Scientist: Which surface of the target does the binder cover?

Colleague: A patch of a bacterial Xcc1710-like domain-containing protein, formed by a loop and strand near its N-terminus and a helix near its C-terminus. The binder is a nanobody. All structures and outcomes here are computed predictions, not measurements.

Scientist: The target sequence is: MKFILDDNNSGHAIQNYGAFEITISGKVYRESLVIMPERIIPEWRPARFQELKQEDFAQLASLTPEIVVLGTGSKQHFPDHQLIRPLLEHQIGLEVMATDAACRTYNILMSEGRRVAAALIMIGE

The starting nanobody, numbered sequentially rather than by an antibody scheme, is: EVQLVESGGGLVQAGGSLRLSCAASGRTSGIAIMGWFRQAPGKERTFVARIFLKSGITYYADSVKGRFTISRDNAKNTVYLQMNSLKPEDTAIYYCAAMQLNEGFLLTAYWGQGTQVTVSS

Co-folded model of the target and the binder:
Amino acid sequence: MKFILDDNNSGHAIQNYGAFEITISGKVYRESLVIMPERIIPEWRPARFQELKQEDFAQLASLTPEIVVLGTGSKQHFPDHQLIRPLLEHQIGLEVMATDAACRTYNILMSEGRRVAAALIMIGE
Amino acid sequence: EVQLVESGGGLVQAGGSLRLSCAASGRTSGIAIMGWFRQAPGKERTFVARIFLKSGITYYADSVKGRFTISRDNAKNTVYLQMNSLKPEDTAIYYCAAMQLNEGFLLTAYWGQGTQVTVSS
């Protein structure tokens, strides 16, 4: 799937969230996604927490963020430490939480100018 | 609510300089990002520059790097756009924008009414 890159935006911000939907910069997304201030990856591979693999975290590390915020859906779930090794090896911070909290945390970090990537699994599985 | 008022636009010859100002008023608590966009006749509004007010980090469109500088005055809730080495293609309405983080941690965008900049040959 294609990335949506928008260098002319003031920074991608999460405007709303709910069951099976997240609104970013006026567009509604209904599948797992990664959001950064400068780009959106609209079809991130894991649809559910249980589908997470080390390769998904390696993909996030390749985006070179300072910090990853992982939204695990309706409830907080912690990935096994072996899955997150790519982030640890690149000294990238990780915060894990339910997706509603992840959306709010992303907005806070983005508003502070941090190089944040939020990897968001939809609420309502 | 936030109000943004731009000033400093005008007519200038190519190679000249202008300084735009944008003053924020109203409920300004939580404004995290301010910036400038421009819209040339018959074209879409495009990004020019932004500043993250807490960190001071700035970003510029490639077309203005090295010529334009965004800055802020904390005491006046004001941001500035210093525009040097102006070219006819810089002719546009310049809009100030702000993003405010509300109590629910969602970002709301506010726009000014715009100020005209015209660069003549």

Will Leu101Gln/Phe105Leu, both in CDR3, let the binder engage the target more strongly?

Colleague: No, much less strongly, by prediction. Leu101 rests against target Asn107, while Phe105 lies on the target helix at Arg104 and Ile108 and hydrogen-bonds to Asn107 through its backbone. The variant cannot be placed reliably. Lost nonpolar surface may be the cause, at either position.

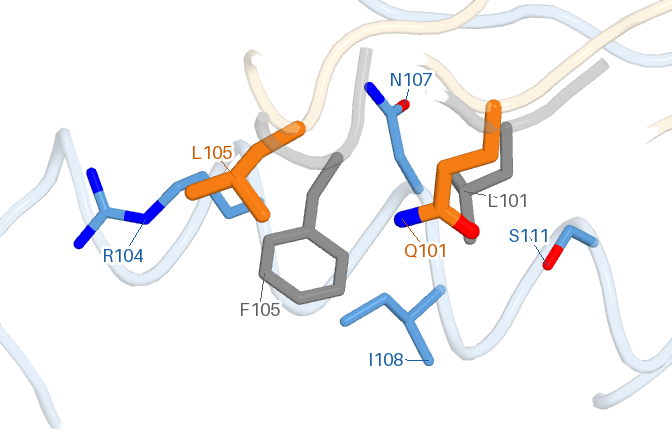
Phe105Leu and Leu101Gln, with old side chains gray, new ones orange, and target Arg104, Asn107, Ile108 and Ser111 blue. Each close-up shows one of several predicted models, with close polar atoms joined by dashes; the text counts only contacts that most of the models share.

Scientist: Say whether Leu101Thr/Leu106Asp raises binding.

Colleague: It doesn't; it lowers predicted binding sharply, so the starting design stays. Leu106 lies against Gln15 and Tyr17 on the target strand, and no dependable arrangement emerges after the change. Burying a charged aspartate there is plausibly costly, though Thr101 may contribute.

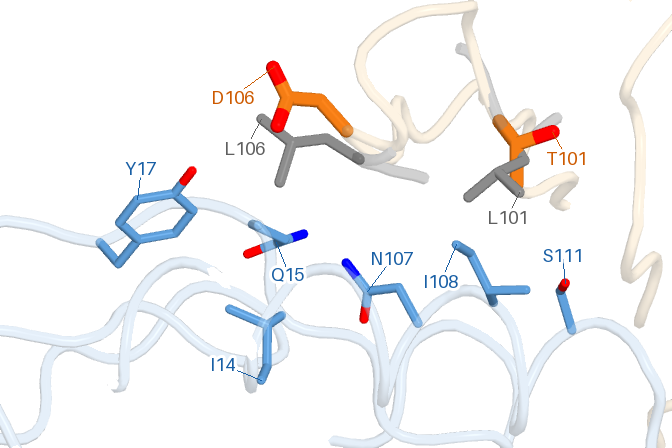
Leu106Asp and Leu101Thr beside target Gln15, Tyr17 and Asn107.

Scientist: What would you expect Leu107Met, also in CDR3, to do to binding, if anything?

Colleague: Probably strengthen it greatly, making this the best design so far. Methionine keeps leucine's contacts with target Ala13 and Asn107, and its backbone gains a hydrogen bond to the backbone of target Ile14. The unbranched, flexible side chain may let the two main chains settle closer together.

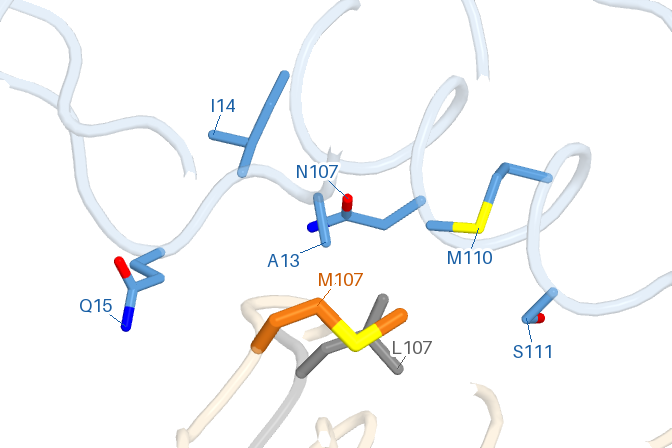
Leu107Met among target Ala13, Ile14, Asn107 and Met110.

Scientist: With Met107 carried forward, will Phe105Arg/Ala109Gly in CDR3 give a stronger hold?

Colleague: No, a weaker one is predicted. Arg105 keeps phenylalanine's contacts with target Arg104, Ile108 and Asn107. Ala109 only grazes target Gln15, and glycine grazes Gln15 and Phe3. These contacts don't explain the decline, though glycine could make the loop floppier.

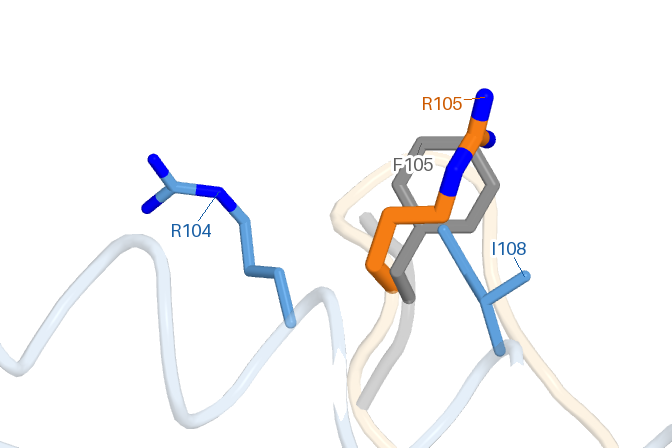
Phe105Arg beside target Arg104 and Ile108.

Scientist: Say whether Phe52Thr/Phe105Lys raises binding.

Colleague: It does in the prediction, and both replacements are kept. In CDR2, Phe52 sits against target Pro37 and Met110, whereas threonine only skims Ser111, Glu112 and Gly113. Lys105 preserves the helix contacts, presumably using its long carbon chain. The binder shifts, bringing its Tyr59 against target Asn9 and taking its Ala32 off target Ser111. A smaller residue at 52 may permit this reseating, but neither replacement can be credited alone.

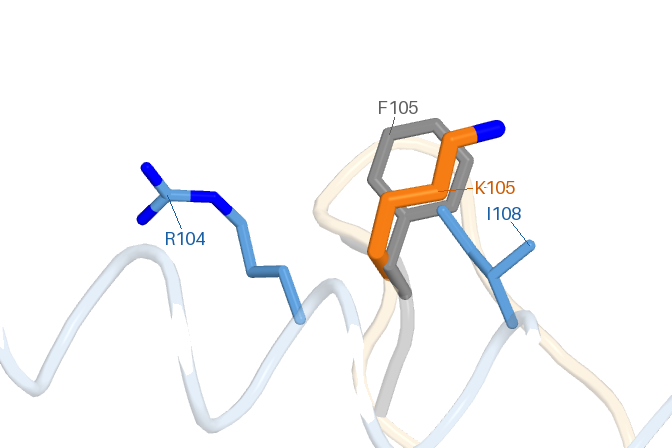
Phe105Lys beside target Arg104 and Ile108.

Scientist: What would you expect from Arg50His/Gly104Trp?

Colleague: Probably much weaker binding, with no credible modelled complex. Arg50 in CDR2 hydrogen-bonds to the backbone of target Asn9 and leans on Gly11, while Gly104 in CDR3 just brushes target Arg104. Histidine may be too short to reach the target loop, or tryptophan too bulky for glycine's place.

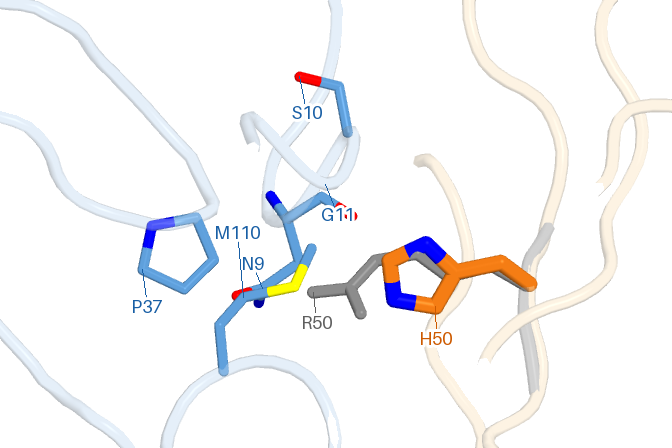
Arg50His, overlaid on the earlier design's pose, near target Asn9, Ser10 and Gly11.

Scientist: Will Lys105Phe/Met107Thr let the binder engage more strongly?

Colleague: No, far less strongly in the prediction, which leaves its placement uncertain. Lys105 lies on the target helix, and Met107 contacts target Ala13, Asn107 and Ser111 while bonding to Ile14. Phenylalanine is accommodated at 105 in earlier designs, so suspicion falls on the short, branched threonine, which may not fill methionine's space.

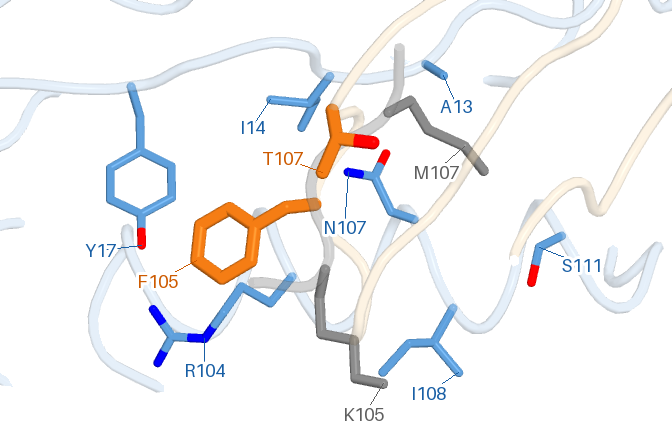
Met107Thr and Lys105Phe, overlaid on the earlier design's pose, with target Ala13, Ile14, Arg104 and Asn107.

Scientist: Say whether Tyr59Asn/Leu101Ser raises binding.

Colleague: It doesn't; predicted binding falls steeply, and no trustworthy pose remains. Tyr59 in CDR2 touches target Asn9 and hydrogen-bonds to the backbone of Gly113, a span asparagine probably cannot cover. Leu101 has only glancing contact with the target helix here, but might support the shape of CDR3.

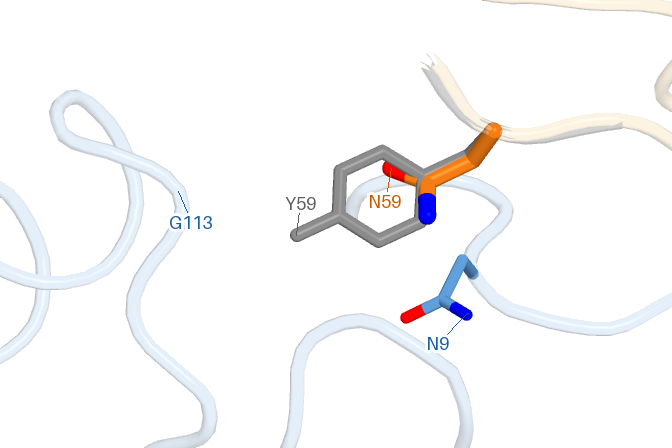
Tyr59Asn, overlaid on the earlier design's pose, with target Asn9 and Gly113.

Scientist: What should Met99Glu/Met107Leu, both in CDR3, do to binding?

Colleague: Probably weaken it greatly. Met99 lies against target Gly11 and Met110, and Met107 supplies the backbone bond to target Ile14. The variant has no well-defined pose. Glutamate may put charge in a fairly nonpolar spot, while leucine undoes an earlier gain.

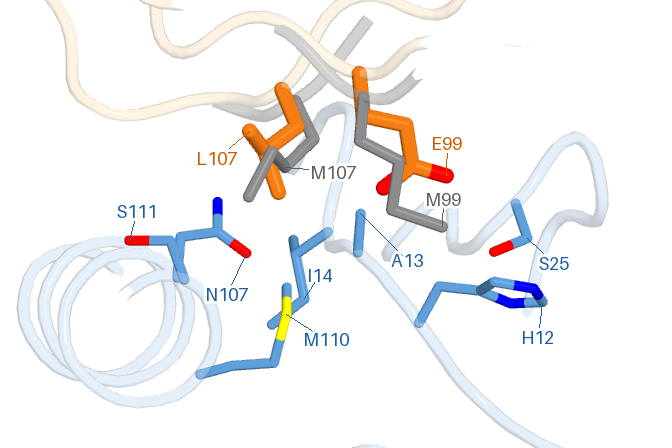
Met107Leu and Met99Glu with target Ala13, Ile14, Asn107 and Met110.

Scientist: Will Ile33Tyr/Leu106Gly tighten the interaction?

Colleague: No, it is predicted to be far weaker, with no reliable docking. Ile33 in CDR1 meets target Met110 and Ser111, and Leu106 covers target Gln15, Asn16 and Tyr17. Glycine removes the side chain covering that strand, and tyrosine may crowd the helix. Either could be responsible.

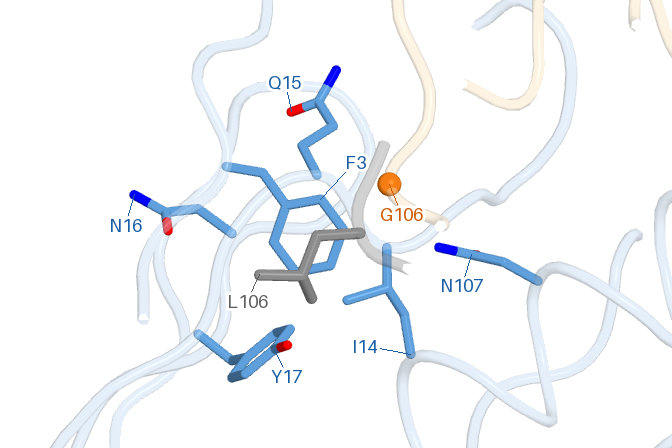
Leu106Gly beside target Gln15, Asn16 and Tyr17.

Scientist: Say whether Tyr59Gln/Leu106Ile raises binding.

Colleague: It doesn't; it lowers computed binding a great deal. Gln59 loses tyrosine's hold on target Asn9 and Gly113 and finds no lasting partner. Ile106 keeps target Gln15 and Tyr17 but loses Asn16, and the bond from binder Arg50 to target Asn9 disappears. Binder Ala32 and Leu101 gain packing on target Ser111 and Ile108, respectively, apparently too little to compensate.

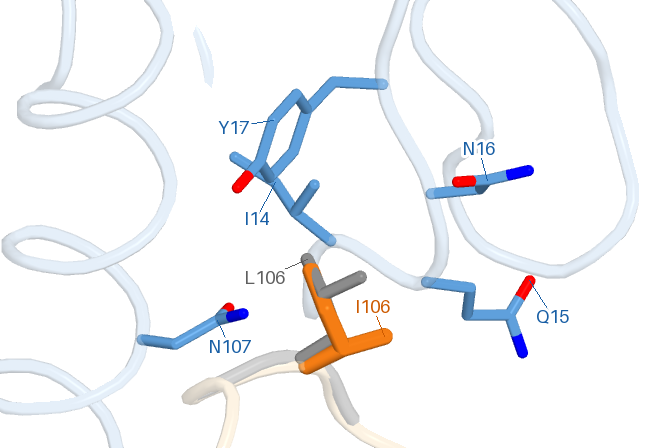
Leu106Ile beside target Gln15, Asn16 and Tyr17.

Scientist: What would you expect from Met107Leu alone?

Colleague: Probably a large loss of binding. Leucine still touches target Ala13 and Asn107, but the Ser111 contact and the backbone bond to Ile14 are gone. This single replacement mirrors the earlier gain, suggesting that side-chain shape governs the backbone pairing. Two similarly sized hydrophobic residues need not be interchangeable.

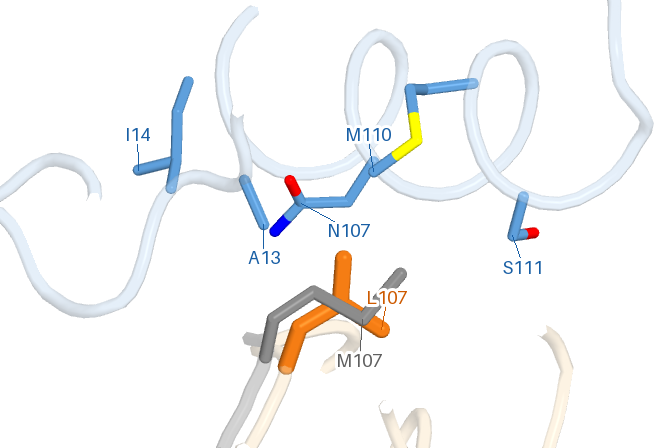
Met107Leu among target Ala13, Ile14, Asn107 and Ser111.

Scientist: Will Ala109Asn let the binder engage more strongly?

Colleague: No, about as strongly, by prediction, so the best design so far keeps alanine. Both residues merely brush target Gln15. The position seems to lie at the rim, where the added amide finds no useful partner.

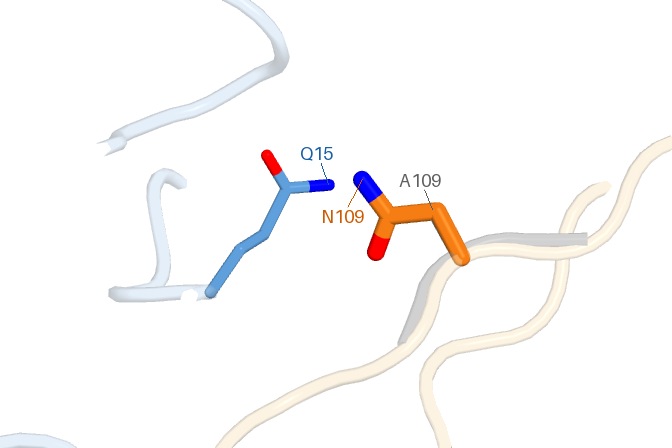
Ala109Asn near target Gln15.

Scientist: Say whether Thr52Tyr/Lys105Phe raises binding.

Colleague: It doesn't; it lowers modelled binding. Tyr52 presses on target Ser111 and Gly113, which threonine only skims, and Phe105 makes the same helix contacts as lysine. Binder Ala32 regains target Ser111 while Tyr59 leaves target Asn9. Restoring both aromatic rings seems to reverse the earlier reseating, so more local contact need not mean a better interface.

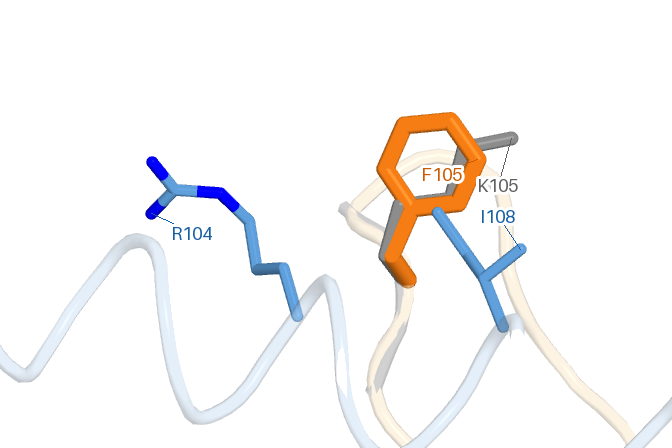
Lys105Phe beside target Arg104 and Ile108.

Scientist: What would Ile33Tyr/Arg50Tyr do, if anything?

Colleague: Probably weaken binding severely; the prediction finds no settled complex. The change removes both the isoleucine against target Met110 and Ser111 and the arginine that bonds to target Asn9. Rigid rings may fit poorly at these sites. Tyr33 again comes with another replacement, so its own effect is unknown.

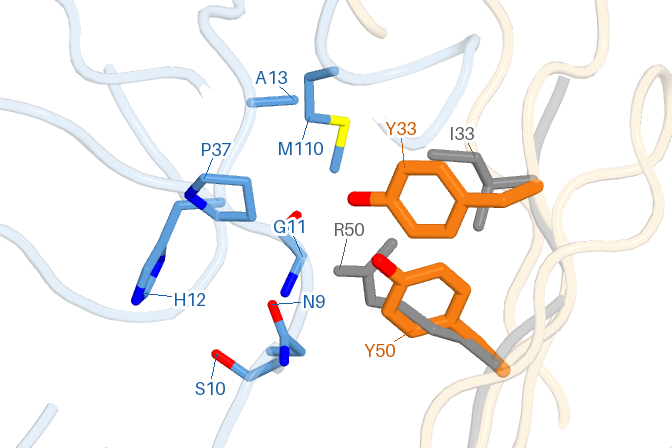
Arg50Tyr and Ile33Tyr, overlaid on the earlier design's pose, with target Asn9, Gly11 and Met110.

Scientist: Will Met99Trp/Gly104Glu let the binder engage more strongly?

Colleague: Yes, more strongly, by prediction, and both are kept. Trp99 retains methionine's contact with target Gly11, gives up Met110, and adds a hydrogen bond to the Gly11 backbone, which its ring NH can donate. Glu104, like glycine, hardly reaches target Arg104, though the opposite charges might help. Framework Phe47 gains a backbone-to-backbone bond with target Asn8. Binder Arg50 trades target Asn9 and Gly11 for a hydrogen bond to Ser10, and Tyr59 stops packing against Asn9. The contacts point toward tryptophan, but its effect isn't isolated.

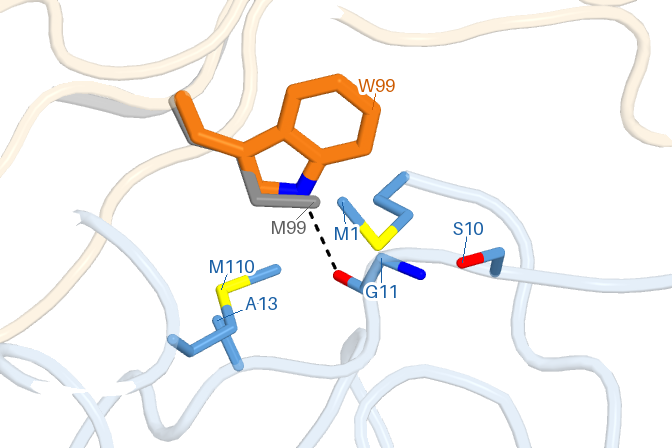
Met99Trp with target Ser10, Gly11, Ala13 and Met110.

Scientist: Which design is best overall?

Colleague: That one, carrying Phe52Thr/Met99Trp/Gly104Glu/Phe105Lys/Leu107Met. It is predicted to bind far better than the start, with a confidently modelled interface. Its sequence is: EVQLVESGGGLVQAGGSLRLSCAASGRTSGIAIMGWFRQAPGKERTFVARITLKSGITYYADSVKGRFTISRDNAKNTVYLQMNSLKPEDTAIYYCAAWQLNEEKLMTAYWGQGTQVTVSS

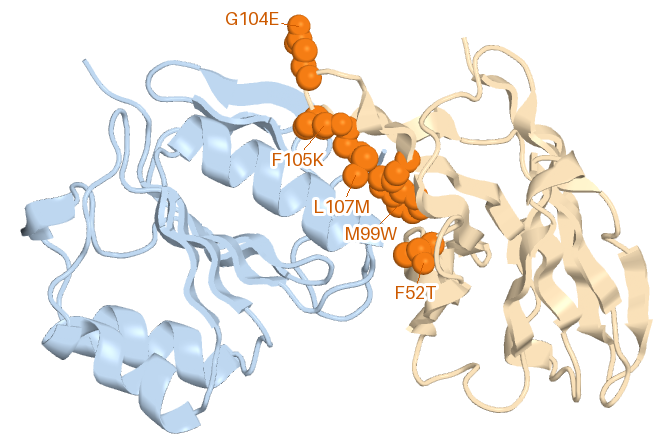
The whole final complex, with the target pale blue, the binder pale orange, and side chains that differ from the start as orange spheres.

Scientist: So what does this target want from a binder?

Colleague: The predictions favor hydrogen bonds to its exposed backbone, surrounded by packing on its strand and helix. The clearest preference is methionine at binder position 107, touching target Ala13 and Asn107 and pairing with Ile14. Beside it, Leu106 covers the target strand from Gln15 to Tyr17, and Lys105 lies along target Arg104 and Ile108, while Ile33 meets the same helix at Met110 and Ser111.

The target loop from Asn8 to Gly11 is held by binder Phe47, Arg50 and Trp99, and Tyr59 reaches the backbone of target Gly113. Long side chains that donate hydrogen bonds seem to suit 50, 59 and 99. A small threonine at 52 is favored together with Lys105, as is Glu104 together with Trp99.

The predictions argue most clearly against leucine at 107. They also disfavor designs that shorten 50 or 59, put tyrosine at 33 or 50, make 101 polar, or exchange Leu106 for aspartate, glycine or isoleucine. Those warnings come from paired replacements, so each is less certain on its own.